Designing a minibinder against bacterial serine acetyltransferase

The target is a bacterial serine acetyltransferase, with the sequence: MKRMGEKLLDDYFKMRRYMEIRDKVAFFPPLKFLYNFLIDKMREKFIKVYSSDISPRCILGKKVKFPHPLGIVIGNGVTIEDNVSILQNVTIGAYHLDKKTPKTLIKKGTVLCAGAVILGSIEIGENVVIGANSIVSIDIPDNCVVVGVNRIKKKKIFDDYHV

The starting binder has the sequence: DEEEEEARQIFLLLQSRGAELSEEQVERAAERIFNSDDEDAEEDEEVREVLEGVEEIIVQGEEALAR

Structure prediction before any mutation:
């Protein structure tokens, strides 16, 4: 029995194959329409089953892992190598105002913790850990950990006890 | 050029196999998918026959280019 993360990856490859065939048969309208309907149904499935929106135009390695296949968004122009782990509620966009074909690369062994947001046209190196809810928009070298910092402030007490 | 030659080979193969992938058969498969509320619409036998036929043609076109 396959786990849900493995099922998500299988569905991604199926959807990608439909897109590739559609592009190859685009000159023959009945088949183009057939494959467009198939792709639309697969995107509906991703929303209904995984609460996720994963573009068939992104490139996922066959050993990419989804320990919690929920709430994931991966856009066009993103390439993710094998043995990358993508936790729940991760968003990865390849976005850049000055580039016509923005590209984002996430290299092997990297872990994107829950709620991480990857923006821009960047490279994330090998064996990186992107901490939970981190927003990353710059290149990250190999073997690094990206974390947020906490600020601790004493609560001001202005209530009925001002003495 | 290689993408153009591959497309040409696929086009020729689709025309030569018109009896196996008739426009009516393809249109019926599309209607089954469009009208389906099932996430596994591609499991329909008639739909699968069309998809398998197209897959075979794509592979043949790719092999012709490699020669």

All structures and binding outcomes described here are computational predictions, not experimental measurements.

The first mutant, F34M/L51Y, is strongly disfavored by the calculation. In the starting binder, Phe34 rests against target Phe37, and Leu51 against target Tyr35 and Leu38. The mutant cannot be placed reliably, so it is unclear whether losing one ring or adding the other does the damage. The starting design remains the template.

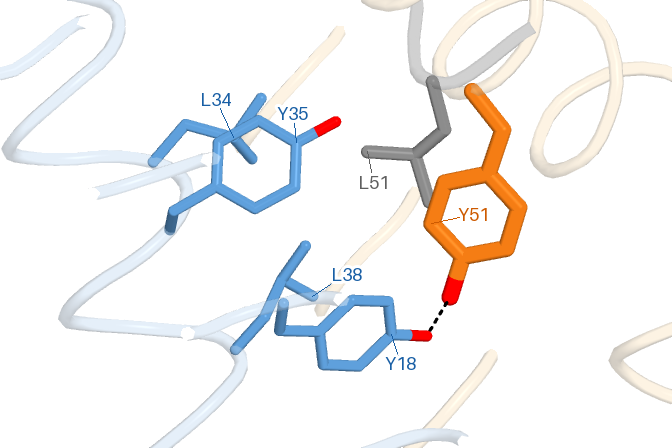
L51Y beside target Tyr18, Leu34, Tyr35 and Leu38, with the old side chain gray, the new one orange and the target's residues blue. Dashes in these pictures mark polar contacts in a single prediction; the text counts only contacts that most of the models share.

For L13F/F34Y, predicted affinity is much higher. Leu13 in helix 1 has no lasting contact, whereas Phe13 meets target Phe27, Phe28 and Leu31. Tyr34 in helix 2 keeps target Phe37 and adds Phe33 and Leu34. The binder shifts, moving its Ile10 from target Lys24 onto Pro30 and Leu31. Both new rings plausibly suit this aromatic, greasy surface, although their shares cannot be separated here. This mutant becomes the template.

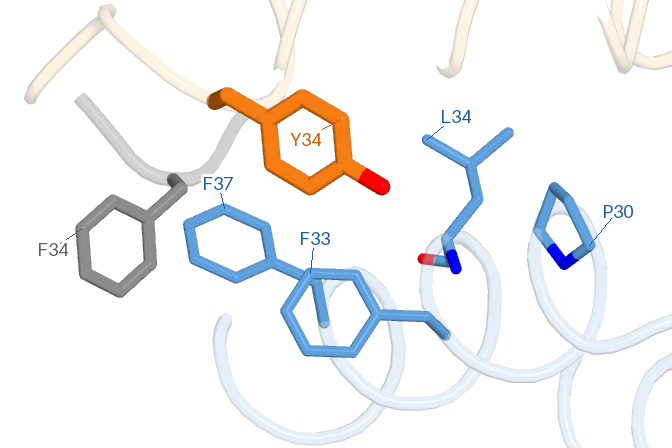
F34Y with target Pro30, Phe33, Leu34 and Phe37.

The predicted effect of D37P is positive. Neither side chain at this loop position holds a contact with the target. Nearby, binder Glu39 comes up against target Glu44, binder Asp40 approaches target Asp11, and binder Glu43 loses its salt bridge to target Lys14. These changes do not explain the gain, but proline may help by stiffening the loop. Pro37 is carried forward.

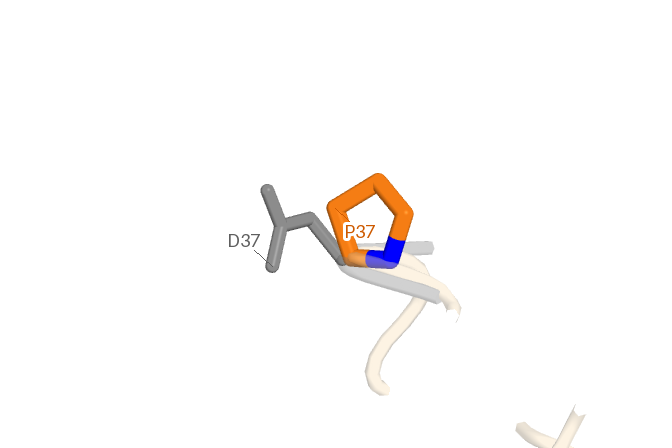
D37P, with no target residue near enough to be drawn.

Q9W/I10V is predicted to be very harmful. In the template, Gln9 lies against target Pro30, and Ile10 against Pro30 and Leu31. Trp9 finds no lasting partner, and Val10 only grazes target Lys24. The binder moves, taking its Phe13 off target Phe27, Phe28 and Leu31. Either mutation could be what unseats helix 1.

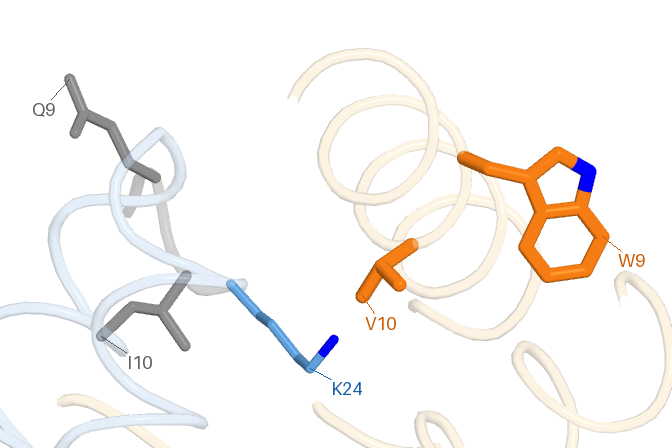
Q9W/I10V near target Lys24, with the old binder laid onto the new pose.

With I10L/E55D, predicted affinity is much lower. Leu10 lies against target Lys24 instead of Pro30 and Leu31, and binder Phe13 again leaves its patch as the pose changes. In helix 3, Asp55 keeps the salt bridge to target Arg17 but loses the packing that Glu55 has with Arg17 and Ile21. The similarity to the previous mutant suggests that position 10 needs isoleucine's particular shape.

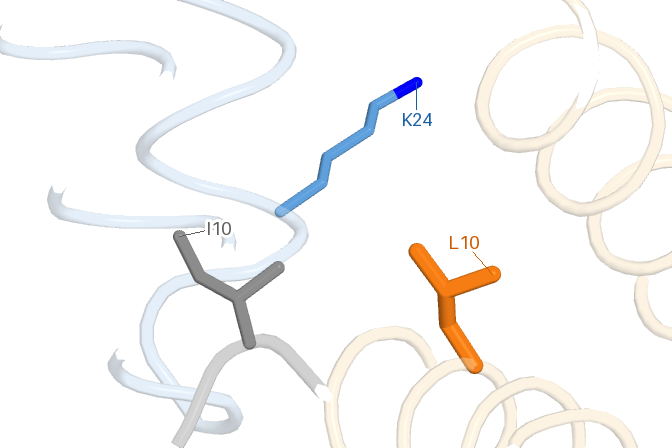
I10L near target Lys24, with the old binder laid onto the new pose.

I58V has a strongly negative predicted effect. Ile58 in helix 3 sits against target Lys24 and Val25, and with valine there the complex has no dependable arrangement. Only a methyl group is removed, which suggests that the binder relies on a close hydrophobic fit at this spot.

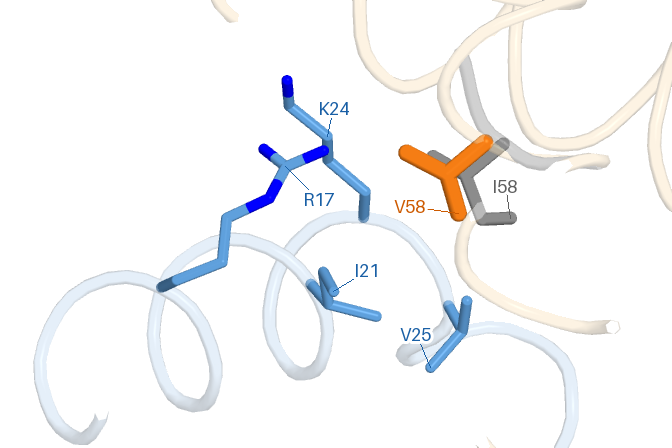
I58V with target Arg17, Ile21, Lys24 and Val25.

D40N/V59Y is disfavored by the calculation. Asp40 in the loop forms salt bridges with target Lys14 and Lys45, while neutral Asn40 keeps only a hydrogen bond to Lys45. Tyr59 lies against target Arg17 and Lys24, where Val59 merely brushes Arg17. Binder Glu43 picks up target Lys14, but binder Glu42 loses its hydrogen bond to target Tyr18. The lost charge may outweigh the added packing.

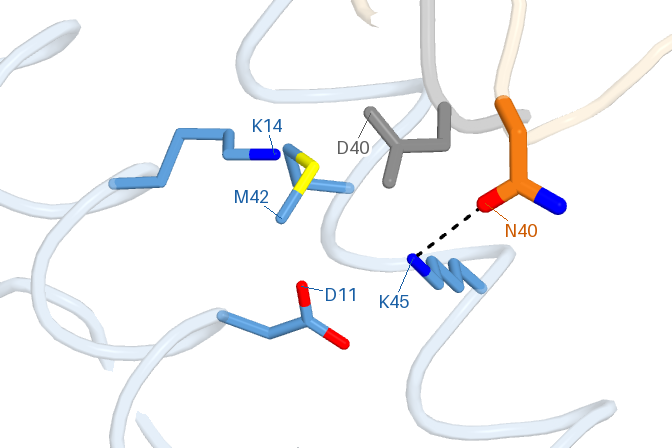
D40N with target Asp11, Lys14, Met42 and Lys45.

Predicted affinity for R17Y/E62W is far lower. Binder Arg17 only skims target Phe27, but Glu62 lies along target Lys24 and forms a salt bridge with it. Tryptophan cannot supply that charge pairing, which is a possible cause, though the mutant's placement is too uncertain to show what either ring does.

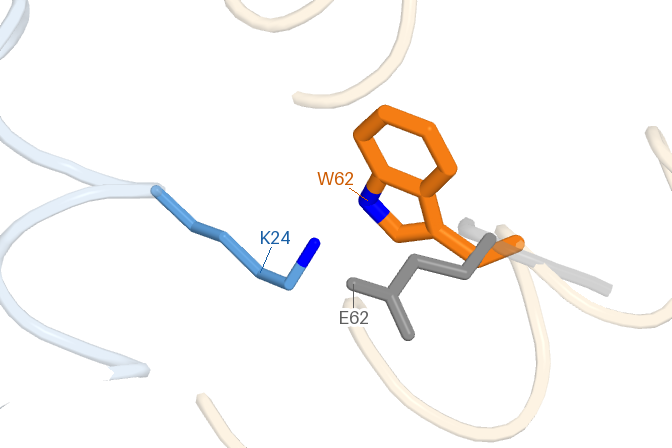
E62W beside target Lys24.

The calculation strongly disfavors E39L/I58V. Glu39 lies against target Glu44, Lys45 and Lys48, with a salt bridge to Lys48, whereas Leu39 makes no lasting contact. Val58 retains target Lys24 but loses Val25. As the binder shifts, its Ile10 leaves target Pro30 and Leu31. Because I58V is already very costly alone, the leucine's part is uncertain.

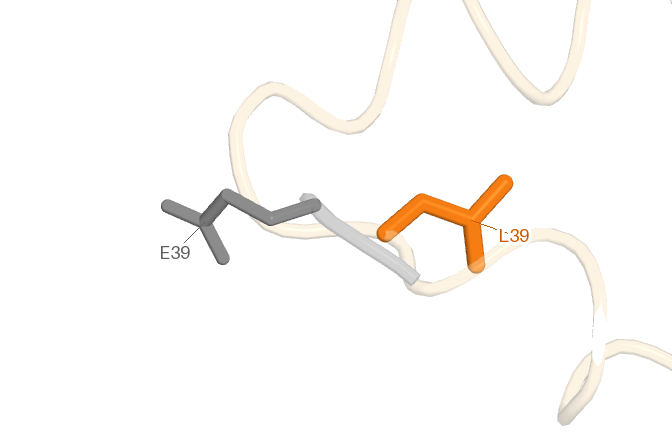
E39L, with the old binder laid onto the new pose and no target residue near enough to be drawn.

For I10F/E55Y, the predicted effect is strongly negative. Bulky rings replace Ile10, which fits against target Pro30 and Leu31, and Glu55, which pairs with target Arg17. No reliable complex emerges. Crowding at either site is conceivable, but there are no contacts to confirm it.

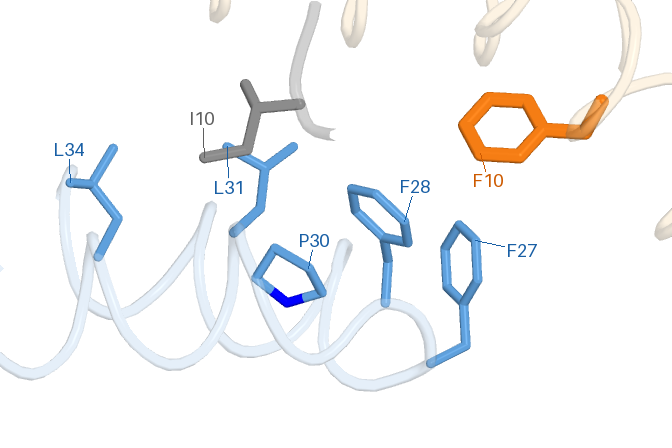
I10F laid onto the template's pose, with target Phe27, Phe28, Pro30, Leu31 and Leu34.

S36D/E39D is predicted to be harmful. Asp36 keeps the hydrogen bond that Ser36 makes to target Lys41, as expected for a backbone interaction. Asp39 still touches target Lys45 and forms the salt bridge to Lys48, but no longer packs against Glu44 or Lys48. Glutamate's extra length may matter, or another acid may be unwelcome in an already acidic loop.

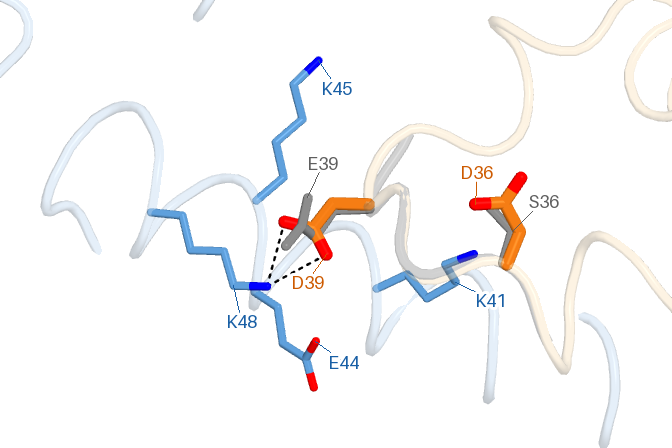
S36D/E39D with target Lys41, Glu44, Lys45 and Lys48.

E39F gives lower predicted affinity. The ring covers target Glu44, Lys45 and Lys48 and also reaches Val49, but it gives up the salt bridge to Lys48. The pose shifts too, with binder Ile10 leaving target Pro30 and Leu31, and binder Phe13 leaving Phe27. Broader packing apparently does not make up for the charge on this lysine-rich stretch.

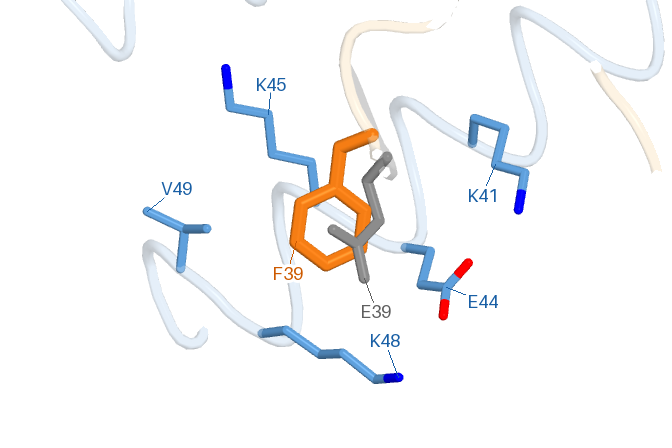
E39F with target Lys41, Glu44, Lys45, Lys48 and Val49.

The predicted effect of E62A is large and negative. Alanine loses both the packing and the salt bridge with target Lys24. Elsewhere, binder Ile33 loses a backbone hydrogen bond to target Lys41, and binder Asp40 its salt bridge to target Lys14. This single mutation points to Glu62 as an anchor, consistent with the result for the mutant carrying Trp62.

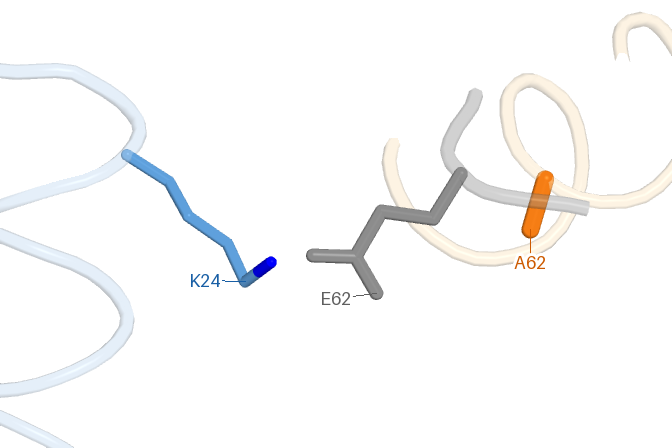
E62A beside target Lys24.

R17M/I58V is heavily disfavored by the calculation. Met17 lacks even the light touch of binder Arg17 on target Phe27, and Val58 makes only glancing contact with target Arg17, Ile21, Lys24 and Val25. The binder slides, and its Ile10 trades target Pro30 and Leu31 for Lys24. Valine at position 58 could account for the loss without any contribution from methionine.

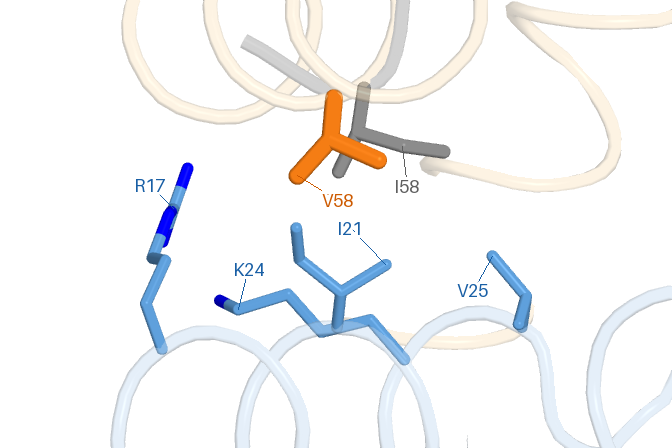
I58V with target Arg17, Ile21, Lys24 and Val25.

E6A/A30V is predicted to be helpful. Glu6 in helix 1 brushes target Pro30 and Phe33, and Ala6 brushes only Pro30. In helix 2, Val30 reaches target Leu34, where Ala30 has no lasting contact, and binder Tyr34 gains a hydrogen bond to the backbone of that same leucine. Filling a small gap and removing a charge beside a nonpolar patch could both contribute. This mutant becomes the template.

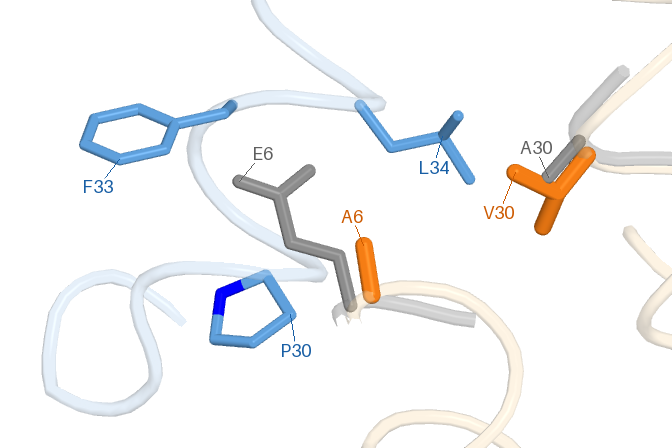
E6A/A30V with target Pro30, Phe33 and Leu34.

E55A is predicted to be harmless, leaving the design about level with the template, which keeps Glu55. Alanine gives up the salt bridge and packing with target Arg17 and only grazes Ile21. That pairing therefore seems dispensable. The earlier losses with I10L/E55D and I10F/E55Y more likely come from position 10, although aspartate and tyrosine may have costs of their own.

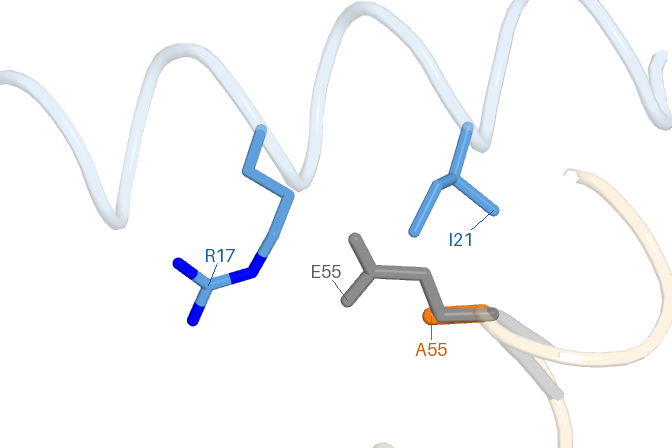
E55A with target Arg17 and Ile21.

For Y34F/A41L, predicted affinity is lower. Phe34 lies against target Phe33, Leu34 and Phe37 but has no hydroxyl for the hydrogen bond to the Leu34 backbone. Leu41 in the loop only skims target Leu38 and Lys41, adding little over alanine, and binder Asp40 loses its salt bridge to target Lys14. Either the missing hydroxyl or a disturbed loop could be responsible.

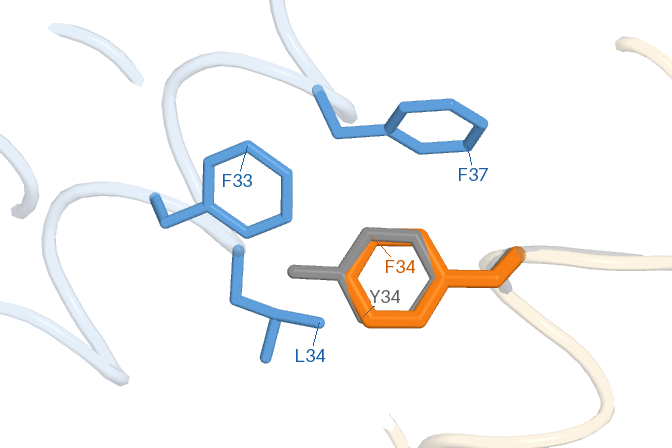
Y34F with target Phe33, Leu34 and Phe37.

E42L/L51M is predicted to be very harmful. Glu42 lies against target Lys14 and Tyr18 and hydrogen bonds to the tyrosine, whereas Leu42 turns to target Met42. Met51 keeps the contacts of Leu51 with target Tyr35 and Leu38 but also loses Tyr18. Binder Glu39 no longer packs against target Glu44 and Lys48. Abandoning target Tyr18 from both sides is a plausible cause.

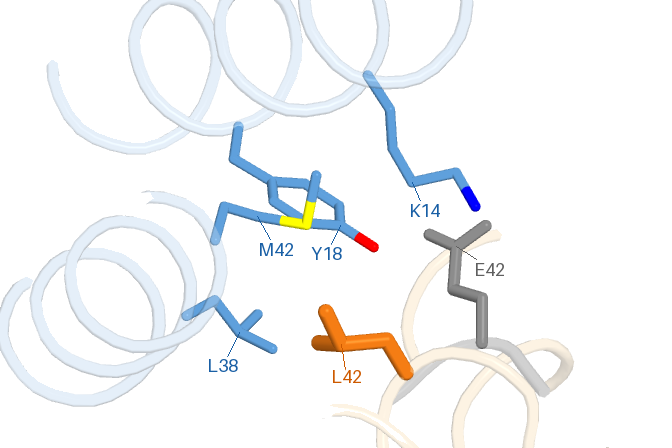
E42L with target Lys14, Tyr18, Leu38 and Met42.

The best design overall carries E6A/L13F/A30V/F34Y/D37P. The calculation strongly favors it over the starting binder, and its interface is modelled with confidence. Its sequence is: DEEEEAARQIFLFLQSRGAELSEEQVERAVERIYNSPDEDAEEDEEVREVLEGVEEIIVQGEEALAR

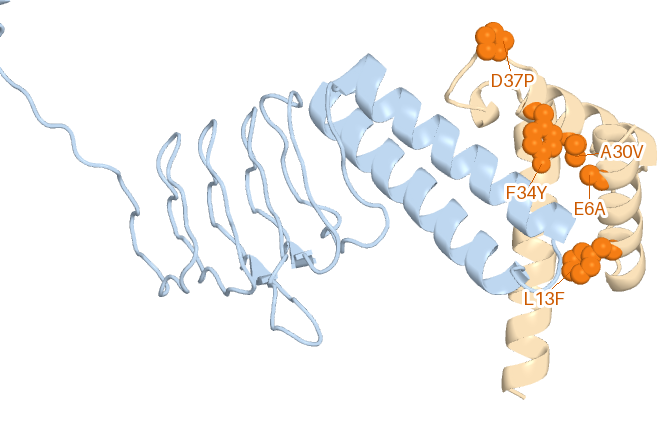
The final complex, with the target pale blue, the binder pale orange and the side chains that differ from the start as orange spheres.

The predictions favor a closely fitted hydrophobic center. Binder Ile10 and aromatic Phe13 cover target Phe27, Phe28, Pro30 and Leu31, while binder Val30, Ile33 and Tyr34 cover target Leu34, Phe37 and Leu38, with the tyrosine adding a backbone hydrogen bond. On helix 3, aliphatic Leu51, Val54 and Ile58 meet target Tyr18, Tyr35, Leu31, Lys24 and Val25. Of these binder residues, only Ile58 is tested alone, and Ile33 and Val54 are never varied.

Around that center, the predictions favor acids facing the target's lysines: binder Glu62 at Lys24, Glu39 at Lys48, Asp40 at Lys14 and Lys45, and Glu42 at Lys14 and Tyr18. Proline suits loop position 37, and position 55 tolerates alanine. The calculation disfavors shortening Ile58 or stripping the acid from position 39 or 62, and it also disfavors every mutant that replaces Ile10, Asp40, Glu42 or Leu51, though those come with a second mutation. Shifts that pull binder Ile10 and Phe13 off their hydrophobic patch consistently accompany lower predicted affinity.